A long helix lined with leucine, methionine and isoleucine and bordered by charged side chains poses a double problem: a binder must cover the oily stripe while accommodating the charges beside it. The KfrA N-terminal DNA-binding domain-containing protein from Colwelliaceae presented such a helix, together with a second surface on its N-terminal domain. All structures and binding changes described here were computed by a predictive model, not measured.

The target sequence was: MTIIDEILICANKLANEGKKPSVALIKAKLNKNVPLPTIISTLKTWQHEPDFIAIECEDEKPIELAESPTQVNDDMKKLIQQTLNQELAEMKKELSDMKALIKELTKQLKQQD

The starting binder, a three-helix protein of 76 residues, was: SMMMEILQLSSDMIREIEKNGFYEIAYNTKAAKEAFEDYVDAVRKGKSFREKMEILKIIKSMIADIRRMIIRAANN

Modelled complex:
Amino acid sequence: MTIIDEILICANKLANEGKKPSVALIKAKLNKNVPLPTIISTLKTWQHEPDFIAIECEDEKPIELAESPTQVNDDMKKLIQQTLNQELAEMKKELSDMKALIKELTKQLKQQD
Amino acid sequence: SMMMEILQLSSDMIREIEKNGFYEIAYNTKAAKEAFEDYVDAVRKGKSFREKMEILKIIKSMIADIRRMIIRAANN
């Protein structure tokens, strides 16, 4: 059973549940350190095969939290927005740091006279 | 907005990475940008907090992988 088979099985299970398989969902469901290019390329050629859903599941299925959207009061909306903004701010910082690393790498290449 | 800033940053990075011939890093950065576009779409469609947070967690993992690739290239 290959990692490609695991990705395909995961995608088929998601589609059988009526969910759109995406890189984010597959990476979360696999609970493994799977190379992102492998997931992306597998999904690009993926066709839904409802019967190819694995003989053996290595992880417990995440319990689907089928909680209906409950009414969210103003305090919960504030917490939700603060949490999302924090994650976005961290992501922006990481990208800025990576851009600086790329600029440093580019500078080193230019100094190869 | 912060979402637009992140998209612009990623686009600038992809251009810089490709310009310098780091095509593997560029490929993975494009994949992370596509995942972030899924996040933007989830926001636009009013998806739940759980759904939006799951997408962000995966993008953070992808960014960490890309950072390691850049550091490796810089040390080579």

At the outset, the binder's first and third helices lay along the target's long helix, between them spanning Ile80 to Thr106. The third helix also reached the target's N-terminal domain, around Val23, Ala24 and Leu36, and the second helix touched both surfaces. Each mutant was made from the running best and compared with it.

The p.Ile63Asn mutant was predicted to bind the target more avidly than the starting design. In the binder's third helix, Ile63 had rested against the target's Met91, Leu95 and Met98, whereas asparagine only grazed these residues and Glu94. Giving up hydrophobic contact usually carries a cost, so the contacts did not explain the gain. This mutant became the running best.

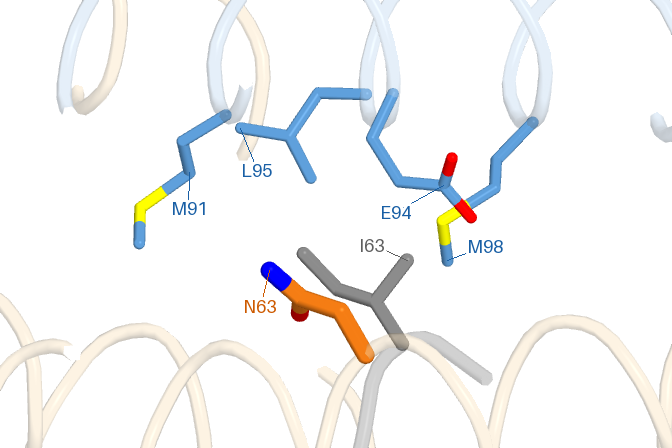
The p.Ile63Asn site, with the old side chain in gray, the new one in orange, and target residues Met91, Glu94, Leu95 and Met98 in blue. The close-ups each come from a single predicted structure, whose polar contacts are dashed; only those that persist from model to model count as bonds in the text.

The pair p.Glu24Thr + p.Ile66Phe, compared with the running best, was predicted to reduce affinity. Binder position 24, in the second helix, had no lasting contact with the target in either form. In the third helix, Phe66 met the target's Met98 as isoleucine had, but binder Met62 lost target Leu36, and binder Arg67 lost its salt bridge to target Glu94. The larger ring may have displaced its neighbors, although neither replacement was tested alone. Both were dropped.

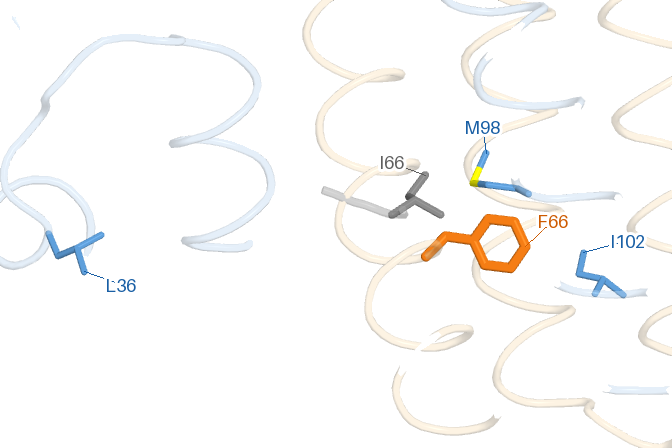
The p.Ile66Phe replacement beside target residues Leu36, Met98 and Ile102.

With p.Glu34Asp in place, the target was expected to be held equally tightly. Glu34, in the binder's second helix, had formed a salt bridge with Lys20 in a target loop. Aspartate, with the same charge but one methylene fewer, scarcely reached that lysine, which suggested that the bridge contributed little. Glutamate was retained.

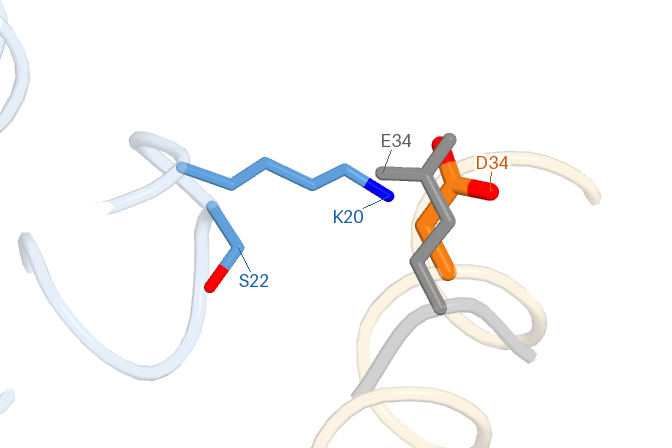
The p.Glu34Asp replacement with target residues Lys20 and Ser22.

For p.Lys60Asn, the computed consequence was that binding held. Lys60, in the binder's third helix, had paired with the target's Glu87 and Glu90, while the shorter, neutral asparagine merely brushed target Glu87 and Met91. Salt bridges often do little more than repay the cost of taking water from their charges, as may have been true here. The running best was unchanged.

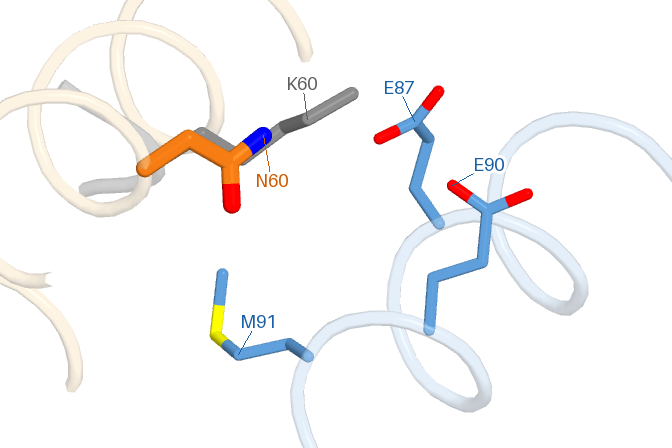
The p.Lys60Asn replacement near target residues Glu87, Glu90 and Met91.

Carrying p.Ala35Asp + p.Ile58Gly, the binder was predicted to attach more firmly. In its second helix, Ala35 had hardly reached the target's Ala24, but aspartate lay against that residue and hydrogen-bonded to its backbone. In the third helix, glycine gave up most of the contact that Ile58 had made with target Ala24 and Ala28. Elsewhere, binder Asp38 gained a salt bridge to target Lys20, and binder Leu9 and Asn28 met target Lys92 and Leu36, respectively, while binder Ala31 lost target Val23.

A carboxylate suits the free backbone NH groups at the start of a helix, where target Ala24 sat, and removing the isoleucine may have let this domain settle closer. The credit could not be divided, and both replacements were carried forward.

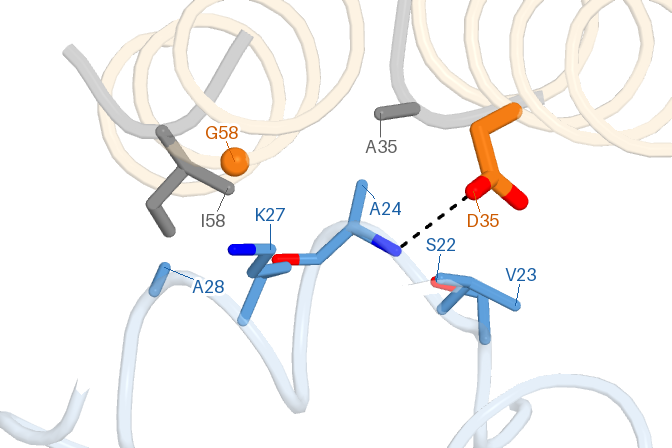
The p.Ala35Asp + p.Ile58Gly replacements with target residues Ser22, Val23, Ala24, Lys27 and Ala28.

The p.Asn20Tyr mutant was expected to bind just as the running best did. Asn20, at the end of the binder's first helix, had hydrogen-bonded to the target's Thr106. Tyrosine still touched that threonine but made its hydrogen bond to target Lys110, apparently an even exchange. It was not adopted.

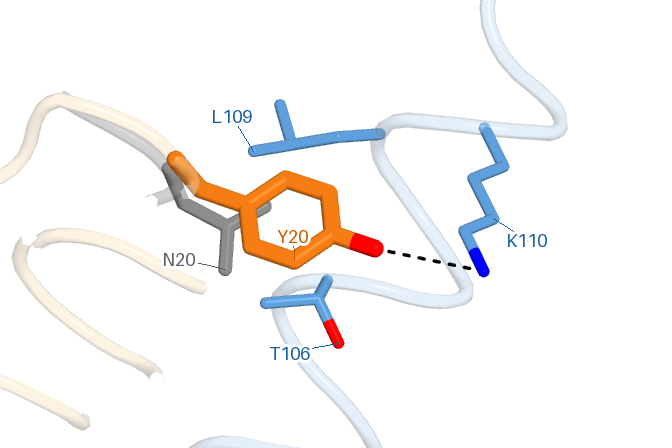
The p.Asn20Tyr replacement beside target residues Thr106, Leu109 and Lys110.

The p.Ile70Leu replacement, compared with the running best, was predicted to preserve affinity. In the binder's third helix, leucine kept the contacts of Ile70 with target Met98 and Ile102 but lost Leu101, while binder Arg67 gained a salt bridge to target Asp97. Either aliphatic isomer seemed to cover this patch adequately, and isoleucine stayed.

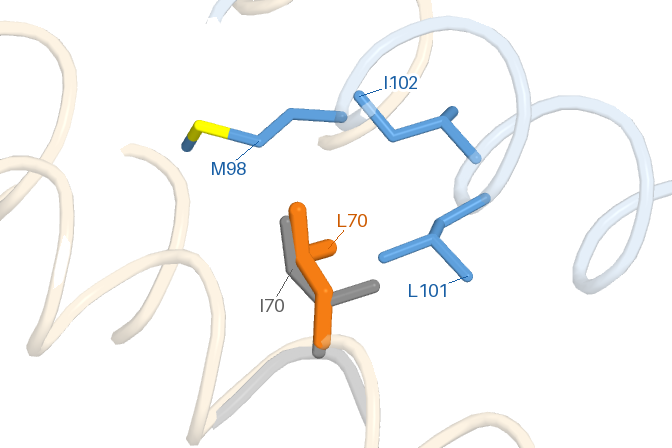
The p.Ile70Leu replacement among target residues Met98, Leu101 and Ile102.

Were p.Met62Phe adopted, the model indicated, the target would be held more weakly. Met62, in the binder's third helix, had nestled against target Val23, Ala24 and Leu36, and phenylalanine exchanged Ala24 for Lys27. Binder Glu54 gained a salt bridge to target Lys19, but binder Ala31, Ile66 and Met69 parted from target Ile40, Leu36 and Pro37, respectively. A rigid ring probably fitted less well than the flexible methionine and pushed the domain aside. Methionine was kept.

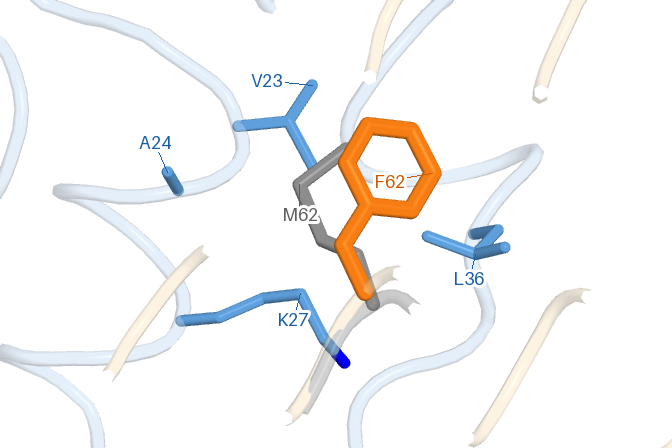
The p.Met62Phe replacement with target residues Val23, Ala24, Lys27 and Leu36.

In the case of p.Glu16Leu, modelled binding held steady. Glu16, in the binder's first helix, had leaned on target Ile102, and leucine extended the contact to target Lys99 and Lys103. Touching mobile lysine chains at the rim presumably buried too little surface to matter, and the replacement was set aside.

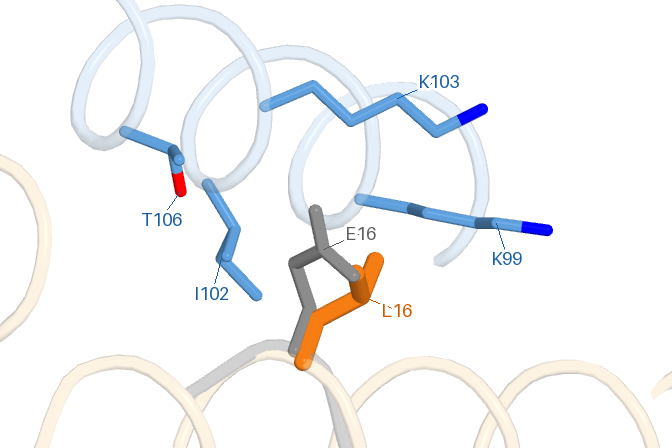
The p.Glu16Leu replacement near target residues Lys99, Ile102, Lys103 and Thr106.

Carrying p.Gly58Glu + p.Asp65Tyr, both in the third helix, the binder was expected to attach less firmly. Its Asp65 had formed a salt bridge with target Lys27 and touched Leu36, and its Gly58 had skimmed target Ala24, Lys27 and Ala28. Neither new side chain found a stable partner. Binder Ala73 gained target Leu105, but binder Tyr27 and Ala31 lost target Ile40, and binder Asn28 lost target Leu36. The missing charge pair, the added bulk at position 58, or both may have dislodged the N-terminal domain. The pair was rejected.

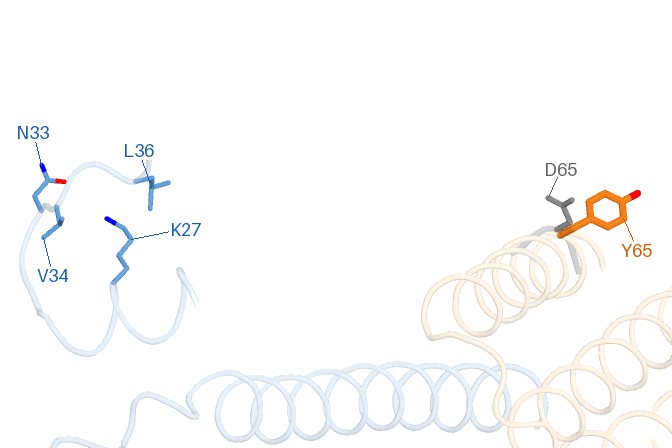
The p.Asp65Tyr replacement with target residues Lys27, Asn33, Val34 and Leu36.

The p.Tyr27Leu + p.Ile55Met mutant was predicted to bind more avidly than the running best. Tyr27, in the binder's second helix, had lain against target Ile40, whereas leucine made no persistent contact. Met55, in the binder's third helix, only glanced off target Ala24 and Leu25, as isoleucine had. These contacts did not account for the improvement, and neither replacement was isolated. Both entered the running best.

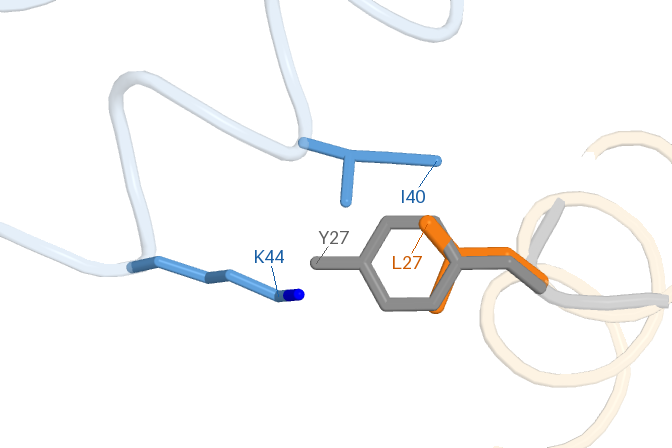
The p.Tyr27Leu replacement with target residues Ile40 and Lys44.

Compared with this new running best, p.Lys52Leu was predicted to preserve affinity. Lysine and leucine at this third-helix position both rested on target Leu84, suggesting that the hydrocarbon stem of lysine already did what leucine could. Binder Glu16 gained a hydrogen bond to target Thr106, and binder Leu56 met target Glu87, without net benefit. Lysine remained.

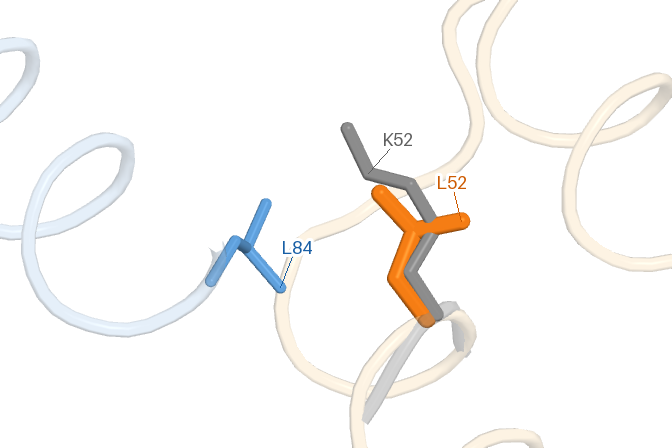
The p.Lys52Leu replacement beside target residue Leu84.

With p.Lys52Gly + p.Met62Gln in place, the target was expected to be held far more weakly. Gly52 had no side chain to offer target Leu84, and the binder's neighboring Met53 lost that leucine too. Gln62 kept methionine's contacts with target Val23, Ala24 and Leu36, but placed a polar amide among nonpolar groups. Uncovering the leucine, loosening the third helix with glycine and burying the amide were all plausible costs that this mutant could not separate. Neither replacement was kept.

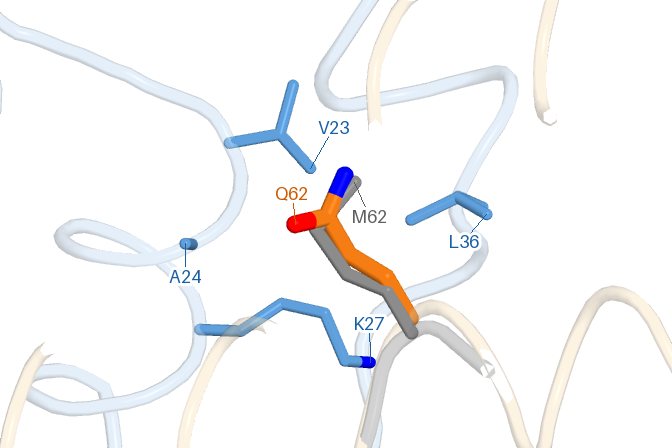
The p.Met62Gln replacement among target residues Val23, Ala24, Lys27 and Leu36.

For p.Glu34Lys + p.Lys52Leu, the computed consequence was that binding worsened. Binder Leu52 again rested on target Leu84, and because that replacement had been neutral alone, suspicion fell on position 34. The binder's Glu34 had no regular partner in the running best, but lysine there brought a positive charge close to target Lys20. Repulsion would explain why aspartate had been tolerated and lysine was not. A new salt bridge from binder Arg67 to target Glu94 did not compensate, and the mutant was discarded.

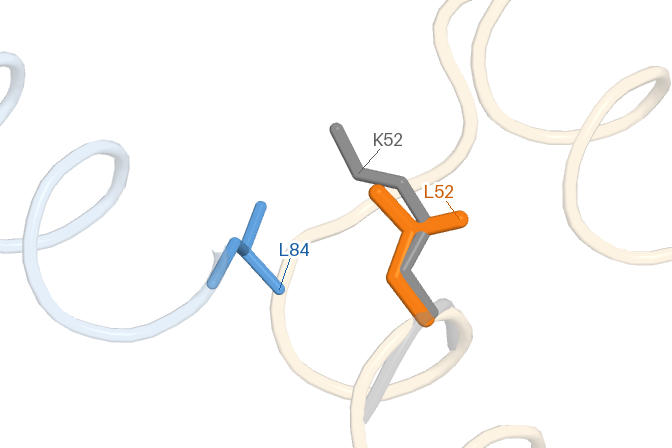
The p.Lys52Leu replacement with target residue Leu84.

Carrying p.Glu16Tyr + p.Phe49Leu, the binder was predicted to attach less firmly. Phe49, at the start of its third helix, had covered target Ile80, Thr83 and Leu84, whereas leucine reached only target Lys77 and Ile80. Tyr16 traded glutamate's faint contacts with target Ile102 and Thr106 for Lys99 and Lys103. Binder Asn20 also lost target Leu109, and binder Met53 lost target Glu87. Losing the broad ring at position 49 seemed the likelier cause, since position 16 had tolerated leucine, but the tyrosine could not be excluded. The running best stood.

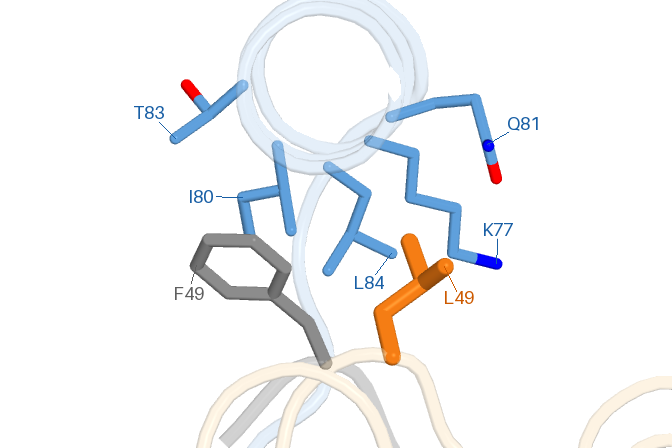
The p.Phe49Leu replacement near target residues Lys77, Ile80, Gln81, Thr83 and Leu84.

The p.Glu54Lys mutant was expected to bind less avidly than the running best. Glu54, in the binder's third helix, had lain across target Leu25 and formed a salt bridge with Lys29. Lysine preserved the nonpolar contact but set like charges side by side, which probably outweighed a salt bridge gained between binder Arg67 and target Glu94. Glutamate was retained.

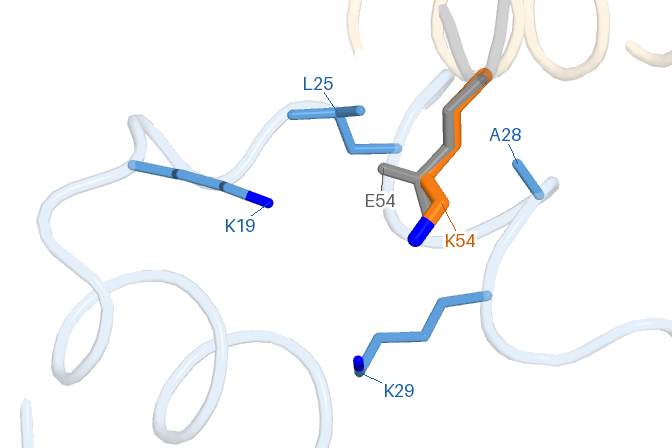
The p.Glu54Lys replacement with target residues Lys19, Leu25, Ala28 and Lys29.

The p.Ile6Met replacement, compared with the running best, was predicted to preserve affinity. Both side chains reached from the binder's first helix to target Leu88, Met91, Lys92 and Leu95, so hydrophobic character seemed to matter more than branching. Binder Glu16 gained a hydrogen bond to target Thr106, and binder Leu56 met target Met91, to no evident advantage. Isoleucine stayed.

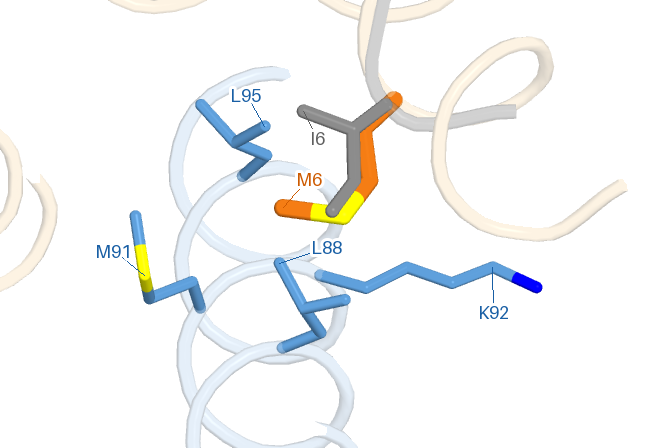
The p.Ile6Met replacement among target residues Leu88, Met91, Lys92 and Leu95.

Were p.Ile59Leu + p.Met62Ile adopted, the model indicated, the target would be held more weakly. In the binder's third helix, Leu59 kept target Met91 and added Ala24, Ile62 retained target Val23, Ala24 and Leu36, and Leu56 gained target Glu87. No lost contact explained the decline. Branched isoleucine may have fitted position 62 poorly, in keeping with the other mutants there, but Leu59 could also have been responsible. Neither was adopted.

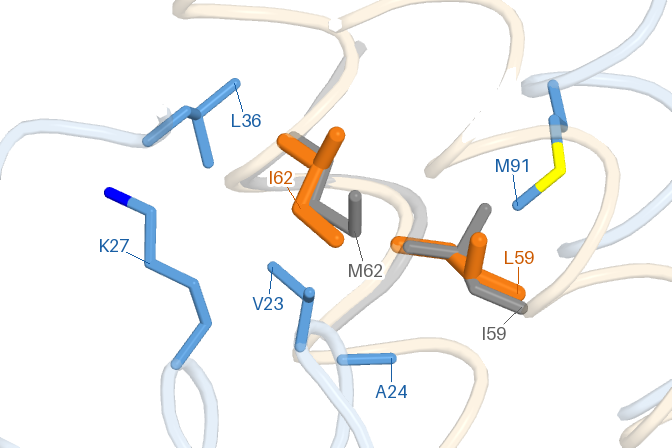
The p.Ile59Leu + p.Met62Ile replacements with target residues Val23, Ala24, Lys27, Leu36 and Met91.

The best design of the series was therefore p.Tyr27Leu + p.Ala35Asp + p.Ile55Met + p.Ile58Gly + p.Ile63Asn. It was predicted to bind far better than the starting design, and its interface was modelled with confidence.

Its sequence was: SMMMEILQLSSDMIREIEKNGFYEIALNTKAAKEDFEDYVDAVRKGKSFREKMEMLKGIKSMNADIRRMIIRAANN

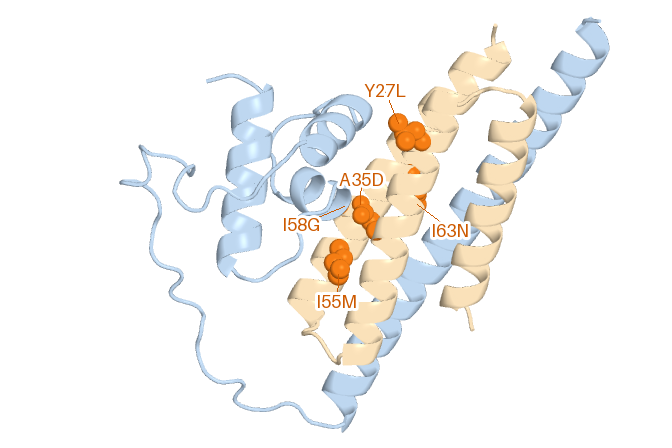
The whole final complex, with the target in pale blue, the binder in pale orange and the side chains that differ from the start as orange spheres.

Along the target's long helix, the predictions favored a hydrophobic cover, supplied by binder residues including Met2, Ile6, Leu9, Met13, Ile17, Phe22, Phe36, Phe49, Ile59, Ile66 and Ile70. Similar nonpolar side chains served at positions 6 and 70, and either lysine or leucine served at 52. Position 63 was an exception, where asparagine was preferred to isoleucine. Mutants that included leucine at 49, glycine at 52 or phenylalanine at 66 fared worse, although each carried a second replacement.

Against the N-terminal domain, the predictions favored flexible, nonpolar methionine at binder position 62, facing target Val23, Ala24 and Leu36. Around it, the best design set acidic Asp38, Glu54 and Asp65 opposite target Lys20, Lys29 and Lys27, respectively. The binder's backbone-bonding Asp35 was favored together with the minimal Gly58, as was Leu27 together with Met55. The clearest things to avoid were an aromatic ring at binder position 62 and a positive charge at 54 or, probably, 34. Redrawing peripheral contacts through single replacements at binder positions 16, 20 and 60 left predicted affinity about where it had been.